Interviewer: What is the target, and where does the binder sit on it?

Designer: It is ZnuA, a protein of the high-affinity zinc uptake system of Buchnera aphidicola, possibly just one domain of it. An 89-residue helical minibinder lies against two helical stretches and their adjoining loops. The structures and binding effects we discuss may be plausible, but all are computed, not measured.

Interviewer: The target sequence is: MIIHDMLIKIKPQKKKIIDHNLQEFKANLLKLDKDISTNFLPIKEKKYFTVQNIYKYFEKHYKLNSLGNFEKLSRVQVGARNLYEIKQDLLQKKATCIFTELQFNKNIIDTIIRGTNIRKGILDSIGIAIPLHKNSYLIFLLQLSNQYIRCLQTP

The starting binder, our first template, is: MTEEELDRELARILDRLDALLAAIRASGLMPDAAARQIEETRDDLREIRRQAPGGSPEIVEKAEIMLAIASDIIGRNAAELERLRREAS

The predicted pose of the binder on its target:
């Protein structure tokens, strides 16, 4: 009986703290979402490819103009014909940027964009040294948004 | 370029691809993926070389762009092989 009453008292107190932290996180996330949407306005019409399709839900949420990815093509073929097809696709669709991860072979990207005005962008989700804090996810989203802006924003 | 000039350039780049592939394999210094890229590039150039005689302007332009891509692939892989040779010595 005493143990049961103590657990009930402790359980409501933990619930109140959990609910507060969740509401604070939701508020911060909503503010960040608005800020990202605003910062993306100048780049919403910029066209781009990605090497990998990691952030498709992020891109869809902010209505970024992704033309697709070439991960499927590079898994099957890596020769001159496949690189020709990718290069022509970028040019015909007037891509501004091609985004790659740090661990991807940069030489393939450099070959594709040589002789073009297309820019190479880095989406670094693993190389970011984000401290394990209550705001780590929010910092990640902010940094990811800046990586898109950094390449897509023309001088 | 003329059809004859294009065929001559394709033959020249194919010879360079063969030589580079042999050098990569003899060295043992480069990953298998590099050798595969050279092989695929060689096969792609052989195919476009077969299509280019009497080909449309679009096929000729494709062949010229693929030549430029292949030249860049050769240059990058040859430079990497030379770098690895220096590190091994």
């Amino acid at each position: 009986m005493i143990i049961h009453d103590m657990l009930i008292k402790i359980k409501p107190q933990k619930k109140k703290i959990i609910d507060h932290n969740l509401q604070e996180f939701k508020a911060n996330l909503l503010k960040l979402d608005k800020d990202i949407s605003t910062n993306f306005l100048p780049i919403k019409e910029k066209k781009y490819f990605t090497v990998q399709n990691i952030y498709k839900y992020f891109e869809k949420h902010y209505k970024l103009n992704s033309l697709g990815n070439f991960e499927k093509l590079s898994r099957v073929q890596v020769g001159a014909r496949n690189l020709y097809e990718i290069k022509q696709d970028l040019l015909q669709k007037k891509a501004t940027c091609i985004f790659t991860e740090l661990q991807f072979n940069k030489n393939i990207i450099d070959t594709i964009i040589r002789g073009t005005n297309i820019r190479k962008g880095i989406l670094d989700s693993i190389g970011i040294a984000i401290p394990l804090h209550k705001n780590s996810y929010l910092i990640f989203l902010l940094q990811l948004s800046n990586q898109y802006i950094r390449c897509l924003q023309t001088p | 370029m003329t059809e004859e000039e294009l065929d001559r350039e394709l033959a020249r780049i194919l010879d360079r691809l063969d030589a580079l592939l042999a050098a990569i394999r003899a060295s043992g210094l480069m990953p298998d993926a590099a050798a595969r890229q050279i092989e695929e590039t060689r096969d792609d150039l052989r195919e476009i070389r077969r299509q280019a005689p009497g080909g449309s302007p679009e096929i000729v332009e494709k062949a010229e762009i693929m030549l430029a891509i292949a030249s860049d692939i050769i240059g990058r892989n040859a430079a990497e092989l030379e770098r690895l040779r220096r590190e091994a010595s």

The first candidate changes Gly75 to Ala in binder helix 3, where the glycine has no lasting target contact. What happens to binding?

Designer: It likely stays put, so the template stands. Alanine makes no steady contact either, though binder Ile73 now rests on target Leu83.

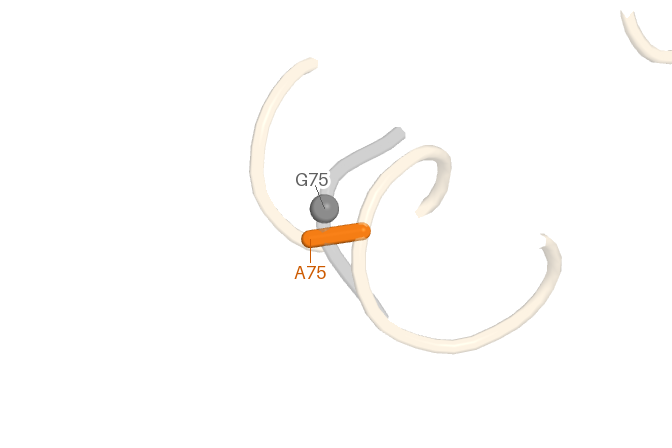
Gly75 to Ala, with no target residue near enough to draw; close-ups show old side chains in gray, new ones in orange and target residues in blue. Each close-up shows one of several predicted models, with close polar atoms joined by dashes; the text goes by what most predictions agree on, which may be fewer bonds.

Interviewer: Next come Gln37 to Leu in helix 2 and Ile69 to Leu in helix 3. Gln37 grazes target Val78, Gly79, Leu83 and Ile108, while Ile69 sits against target Ala80, Leu83 and Tyr84. Is the pair affinity-enhancing, affinity-reducing or neutral?

Designer: Strongly affinity-reducing, by prediction. No reliable bound arrangement emerges. The patch may need isoleucine's particular branching, but either mutation could be responsible.

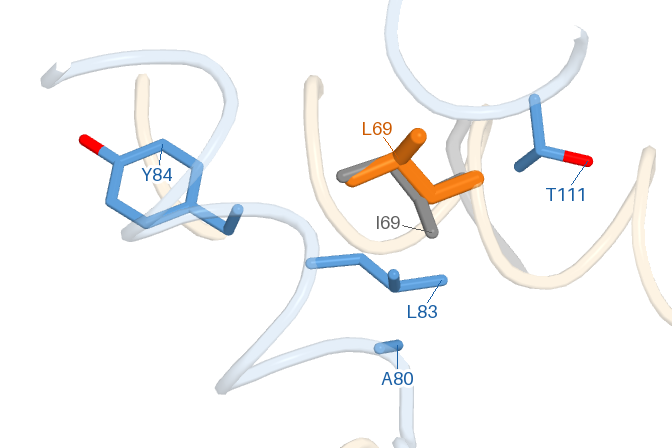
Ile69 to Leu beside target Ala80, Leu83, Tyr84 and Thr111.

Interviewer: Binder Leu10, in helix 1, has no steady target contact. Would Leu10 to Val leave binding unaffected?

Designer: Yes, essentially unaffected in the model. Valine also stays out of the interface, and binder Ile73 again meets target Leu83 without evident benefit.

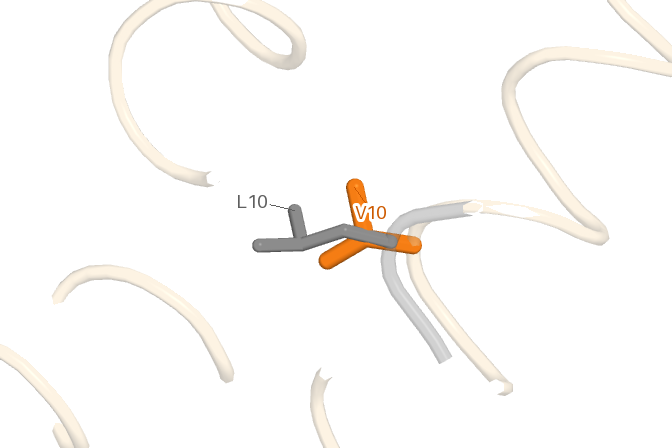
Leu10 to Val, with no target residue close enough to show.

Interviewer: Binder Asp44, in helix 2, hydrogen-bonds to the backbone of target Ala80 and Arg81 and leans on that arginine. What is the effect of Asp44 to Ile together with Ile69 to Tyr, on the target's Ala80, Leu83 and Tyr84 patch?

Designer: Negative, and the predicted drop is large. The binder has no dependable placement. Isoleucine's side chain cannot accept those hydrogen bonds, and tyrosine may crowd the patch, but the effects can't be separated.

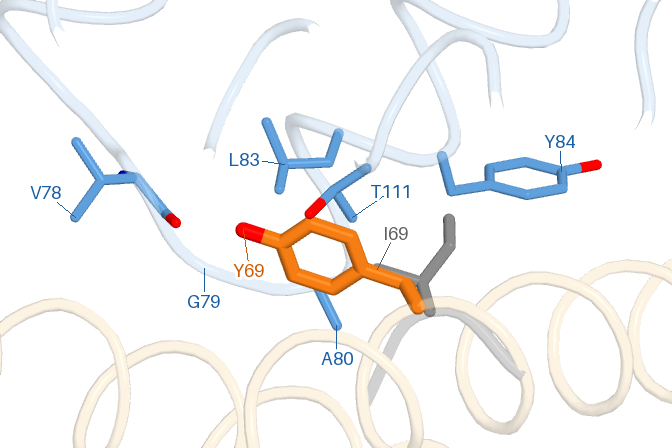
Ile69 to Tyr, overlaid on the earlier pose, near target Ala80, Leu83, Tyr84 and Thr111.

Interviewer: Now Ile69 to Phe, on that same patch, comes with Arg76 to Lys in helix 3. Arg76 touches target Asn107, hydrogen-bonds to Thr111 and lies near Arg114. Is it correct that this candidate outperforms the template?

Designer: Incorrect; it is predicted to underperform badly, with no trustworthy pose. The ring may be too bulky, though the lysine could contribute too.

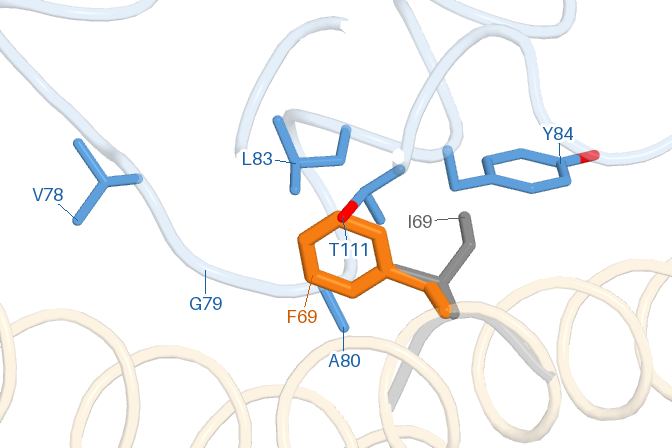
Ile69 to Phe, overlaid on the earlier pose, near target Ala80, Leu83, Tyr84 and Thr111.

Interviewer: Binder Glu40, in helix 2, only brushes target Gln77 and Gly79. What happens to binding with Glu40 to Asp?

Designer: It likely stays the same. The shorter acid keeps the charge and skims the same residues. A salt bridge appears between binder Arg76 and target Asp110, with no clear gain.

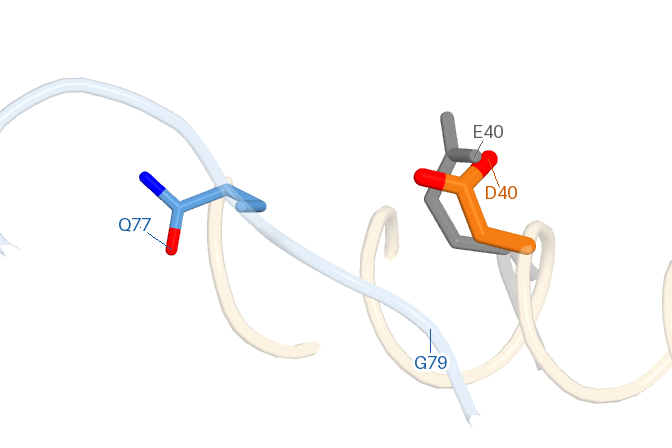
Glu40 to Asp beside target Gln77 and Gly79.

Interviewer: Binder Met66, in helix 3, nestles against target Ala80, Arg81 and Tyr84. How would you classify Met66 to Glu?

Designer: As sharply affinity-reducing in the prediction, with no convincing complex. Although glutamate might seem a partner for the arginine, this spot probably needs nonpolar packing, and burying a charge is costly.

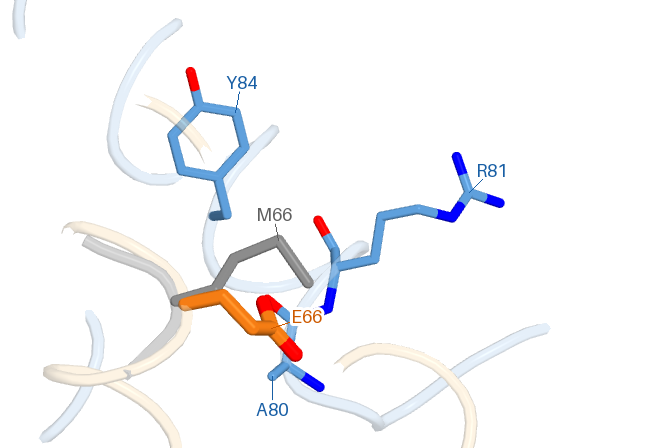
Met66 to Glu, overlaid on the earlier pose, with target Ala80, Arg81 and Tyr84.

Interviewer: Back to binder Gln37, which lightly touches target Val78, Gly79, Leu83 and Ile108. Is it true that Gln37 to Thr leaves binding unaffected?

Designer: Yes, predicted binding is about level. Threonine grazes target Gln77, Val78 and Gly79. Binder Asp44 loses its backbone hydrogen bonds while binder Ile73 gains packing against target Ala80 and Leu83, perhaps an even trade. The starting design remains the template.

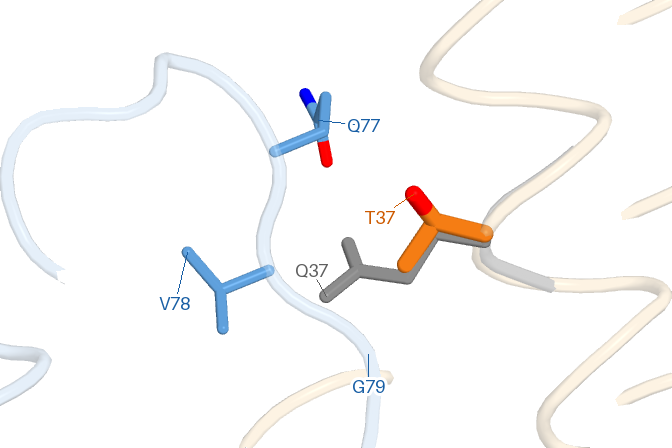
Gln37 to Thr, with the old binder overlaid on the new pose, near target Gln77, Val78 and Gly79.

Interviewer: And Arg76 to Thr? That replaces the arginine touching target Asn107 and Thr111, close to Arg114.

Designer: Positive, by prediction, and this candidate becomes the template. Threonine keeps the Asn107 contact but gives up the hydrogen bond to Thr111. Removing a positive charge beside target Arg114 probably relieves enough repulsion to outweigh that.

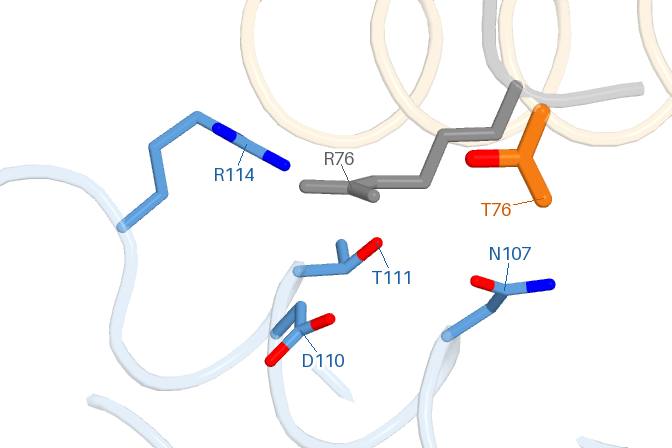
Arg76 to Thr among target Asn107, Asp110, Thr111 and Arg114.

Interviewer: Binder Gln51, in helix 2, has no persistent target contact. Does Gln51 to Glu outperform the new template?

Designer: No; expected performance is on par, so it isn't kept. Glu51 just reaches target Arg81, whose salt bridge moves from binder Asp44 to binder Glu47. One ion pair seems simply to replace another.

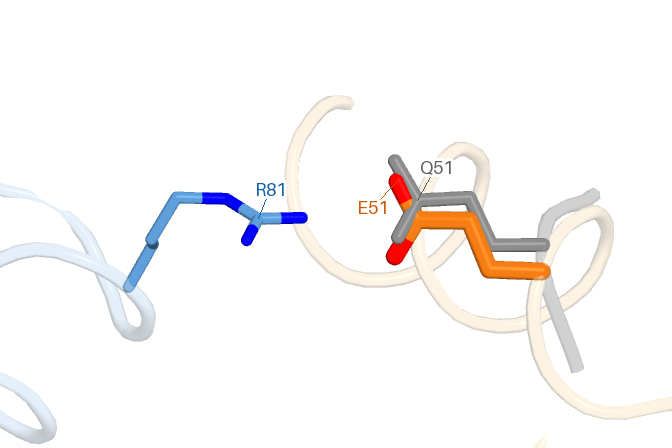
Gln51 to Glu near target Arg81.

Interviewer: The next candidate combines Glu40 to Ser with Ile69 to Glu. Glu40 skims target Gly79, and Ile69 covers target Ala80, Leu83 and Tyr84. What happens to binding?

Designer: It likely goes down, and the binder shifts. Ser40 meets target Val78, while Glu69 touches target Ala80 and hydrogen-bonds to Asn82 and the backbone of Asn82 and Leu83. Binder Glu61 pairs with target Lys87, and binder Ile65 reaches target Leu83 and Thr111. But binder Thr41 and Asp44 lose hydrogen bonds to the target backbone, and binder Met66 leaves target Tyr84. The new contacts apparently don't repay those losses.

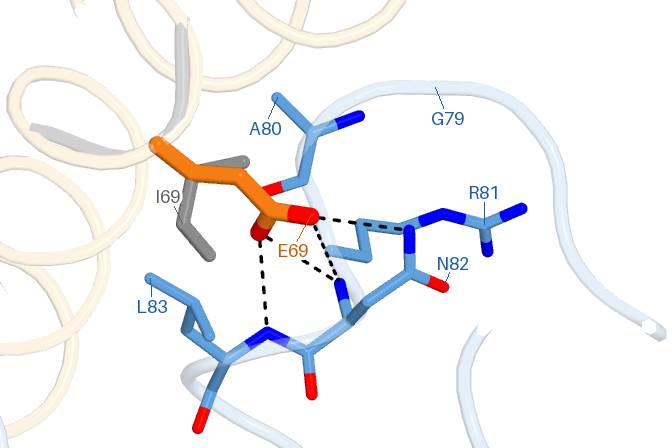
Ile69 to Glu, with the old binder overlaid on the new pose, near target Ala80, Asn82 and Leu83.

Interviewer: Binder Asp72, in helix 3, touches target Thr111 and forms a salt bridge with Arg114. Binder Met66 lies on target Ala80, Arg81 and Tyr84. How do you classify Met66 to Lys plus Asp72 to Ala?

Designer: Heavily affinity-reducing, as modelled, with no settled pose. Lysine brings positive charge near target Arg81, and alanine removes the salt bridge. Either could do the damage.

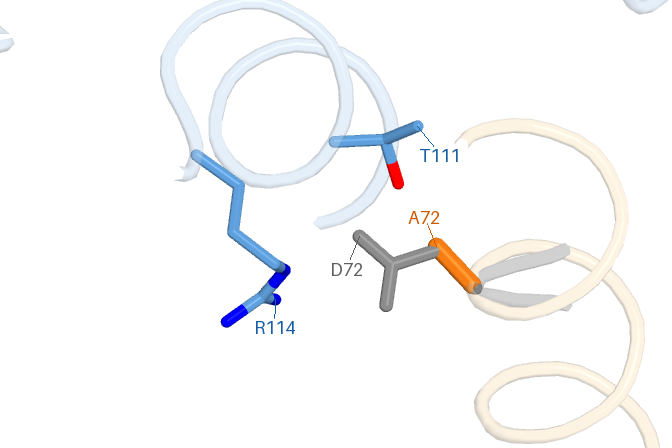
Asp72 to Ala, overlaid on the earlier pose, with target Thr111 and Arg114.

Interviewer: In this template, binder Gln37 brushes target Gln77, Val78, Gly79, Leu83 and Ile108. Would Gln37 to Met leave binding unaffected?

Designer: Yes, essentially, according to the prediction. Methionine sits more firmly against target Gln77 and Gly79, but that loop may offer little nonpolar surface to bury. The template keeps glutamine.

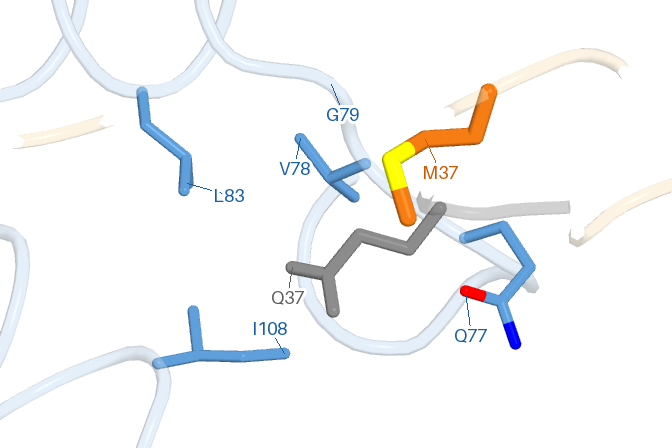
Gln37 to Met with target Gln77, Val78, Gly79, Leu83 and Ile108.

Interviewer: Binder Lys62, in helix 3, rests against target Tyr84. What does Lys62 to Phe do to binding?

Designer: Negative, by a wide computed margin. The binder adopts a different pose, with Phe62 against target Phe25, Lys26 and Leu29. An exposed aromatic ring may favor a competing surface.

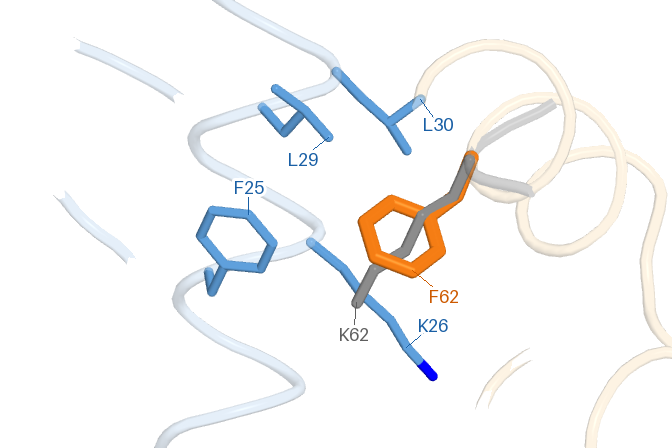
Lys62 to Phe, with the old binder overlaid on the new pose, near target Phe25, Lys26, Leu29 and Leu30.

Interviewer: Consider Gly75 to Ala with Thr76 to Phe. The glycine has no stable contact, and the threonine touches target Asn107. Is it correct that this candidate outperforms the template?

Designer: Correct; it is predicted to bind better and becomes the template. Phe76 lies against target Asn107, while Ala75 makes no steady contact. The ring may cover more surface without restoring the charge, and alanine may steady the helix. Alanine alone is neutral in the starting design, which points toward phenylalanine, but that mutation is never seen by itself.

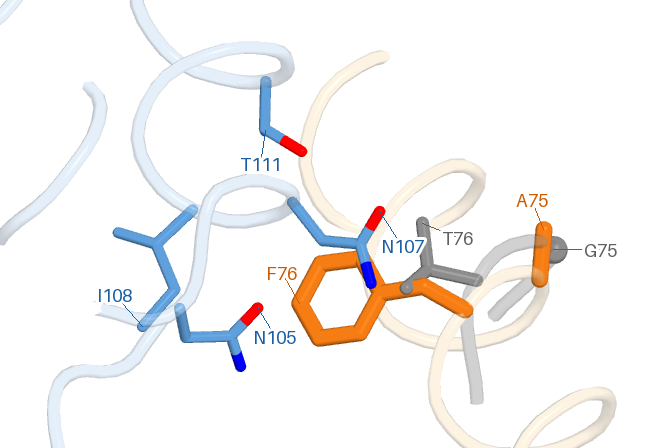
Thr76 to Phe and Gly75 to Ala, with target Asn105, Asn107, Ile108 and Thr111.

Interviewer: Which design is best overall?

Designer: That one, with a confidently modelled interface and better predicted binding than the start. It carries Ala75 and, by way of threonine, Phe76. Its sequence is: MTEEELDRELARILDRLDALLAAIRASGLMPDAAARQIEETRDDLREIRRQAPGGSPEIVEKAEIMLAIASDIIAFNAAELERLRREAS

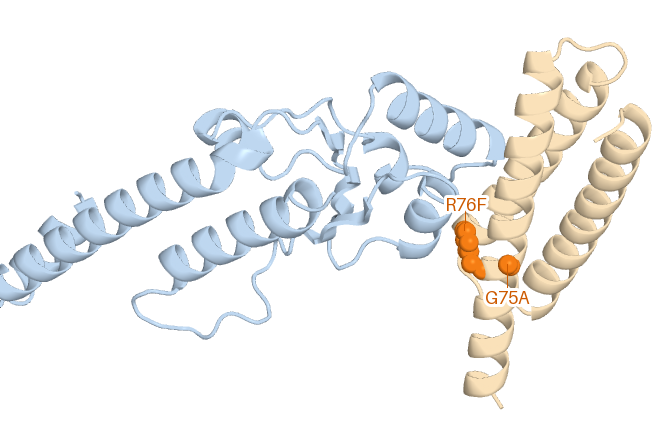
The final complex, with the target pale blue, the binder pale orange and side chains that differ from the start as orange spheres.

Interviewer: What does this target want from a binder?

Designer: The predictions favor a nonpolar center, with binder Met66, Ile69 and Ile73 covering target Ala80, Leu83 and Tyr84, and binder Lys62 and Ile65 also against that tyrosine. Polar contacts surround it. Binder Thr41 and Asp44 hydrogen-bond to the target backbone around Ala80 and Arg81, binder Arg36 and Gln37 engage target Gln77 and Val78, and binder Asp72 pairs with target Arg114. At binder position 76, they favor an uncharged side chain against target Asn107.

They disfavor charge at binder position 66 and phenylalanine at 62. Every candidate replacing Ile69 also fares worse, although each carries a second mutation, so isoleucine is the safer choice. The single mutations at positions 10, 37, 40 and 51 make little predicted difference.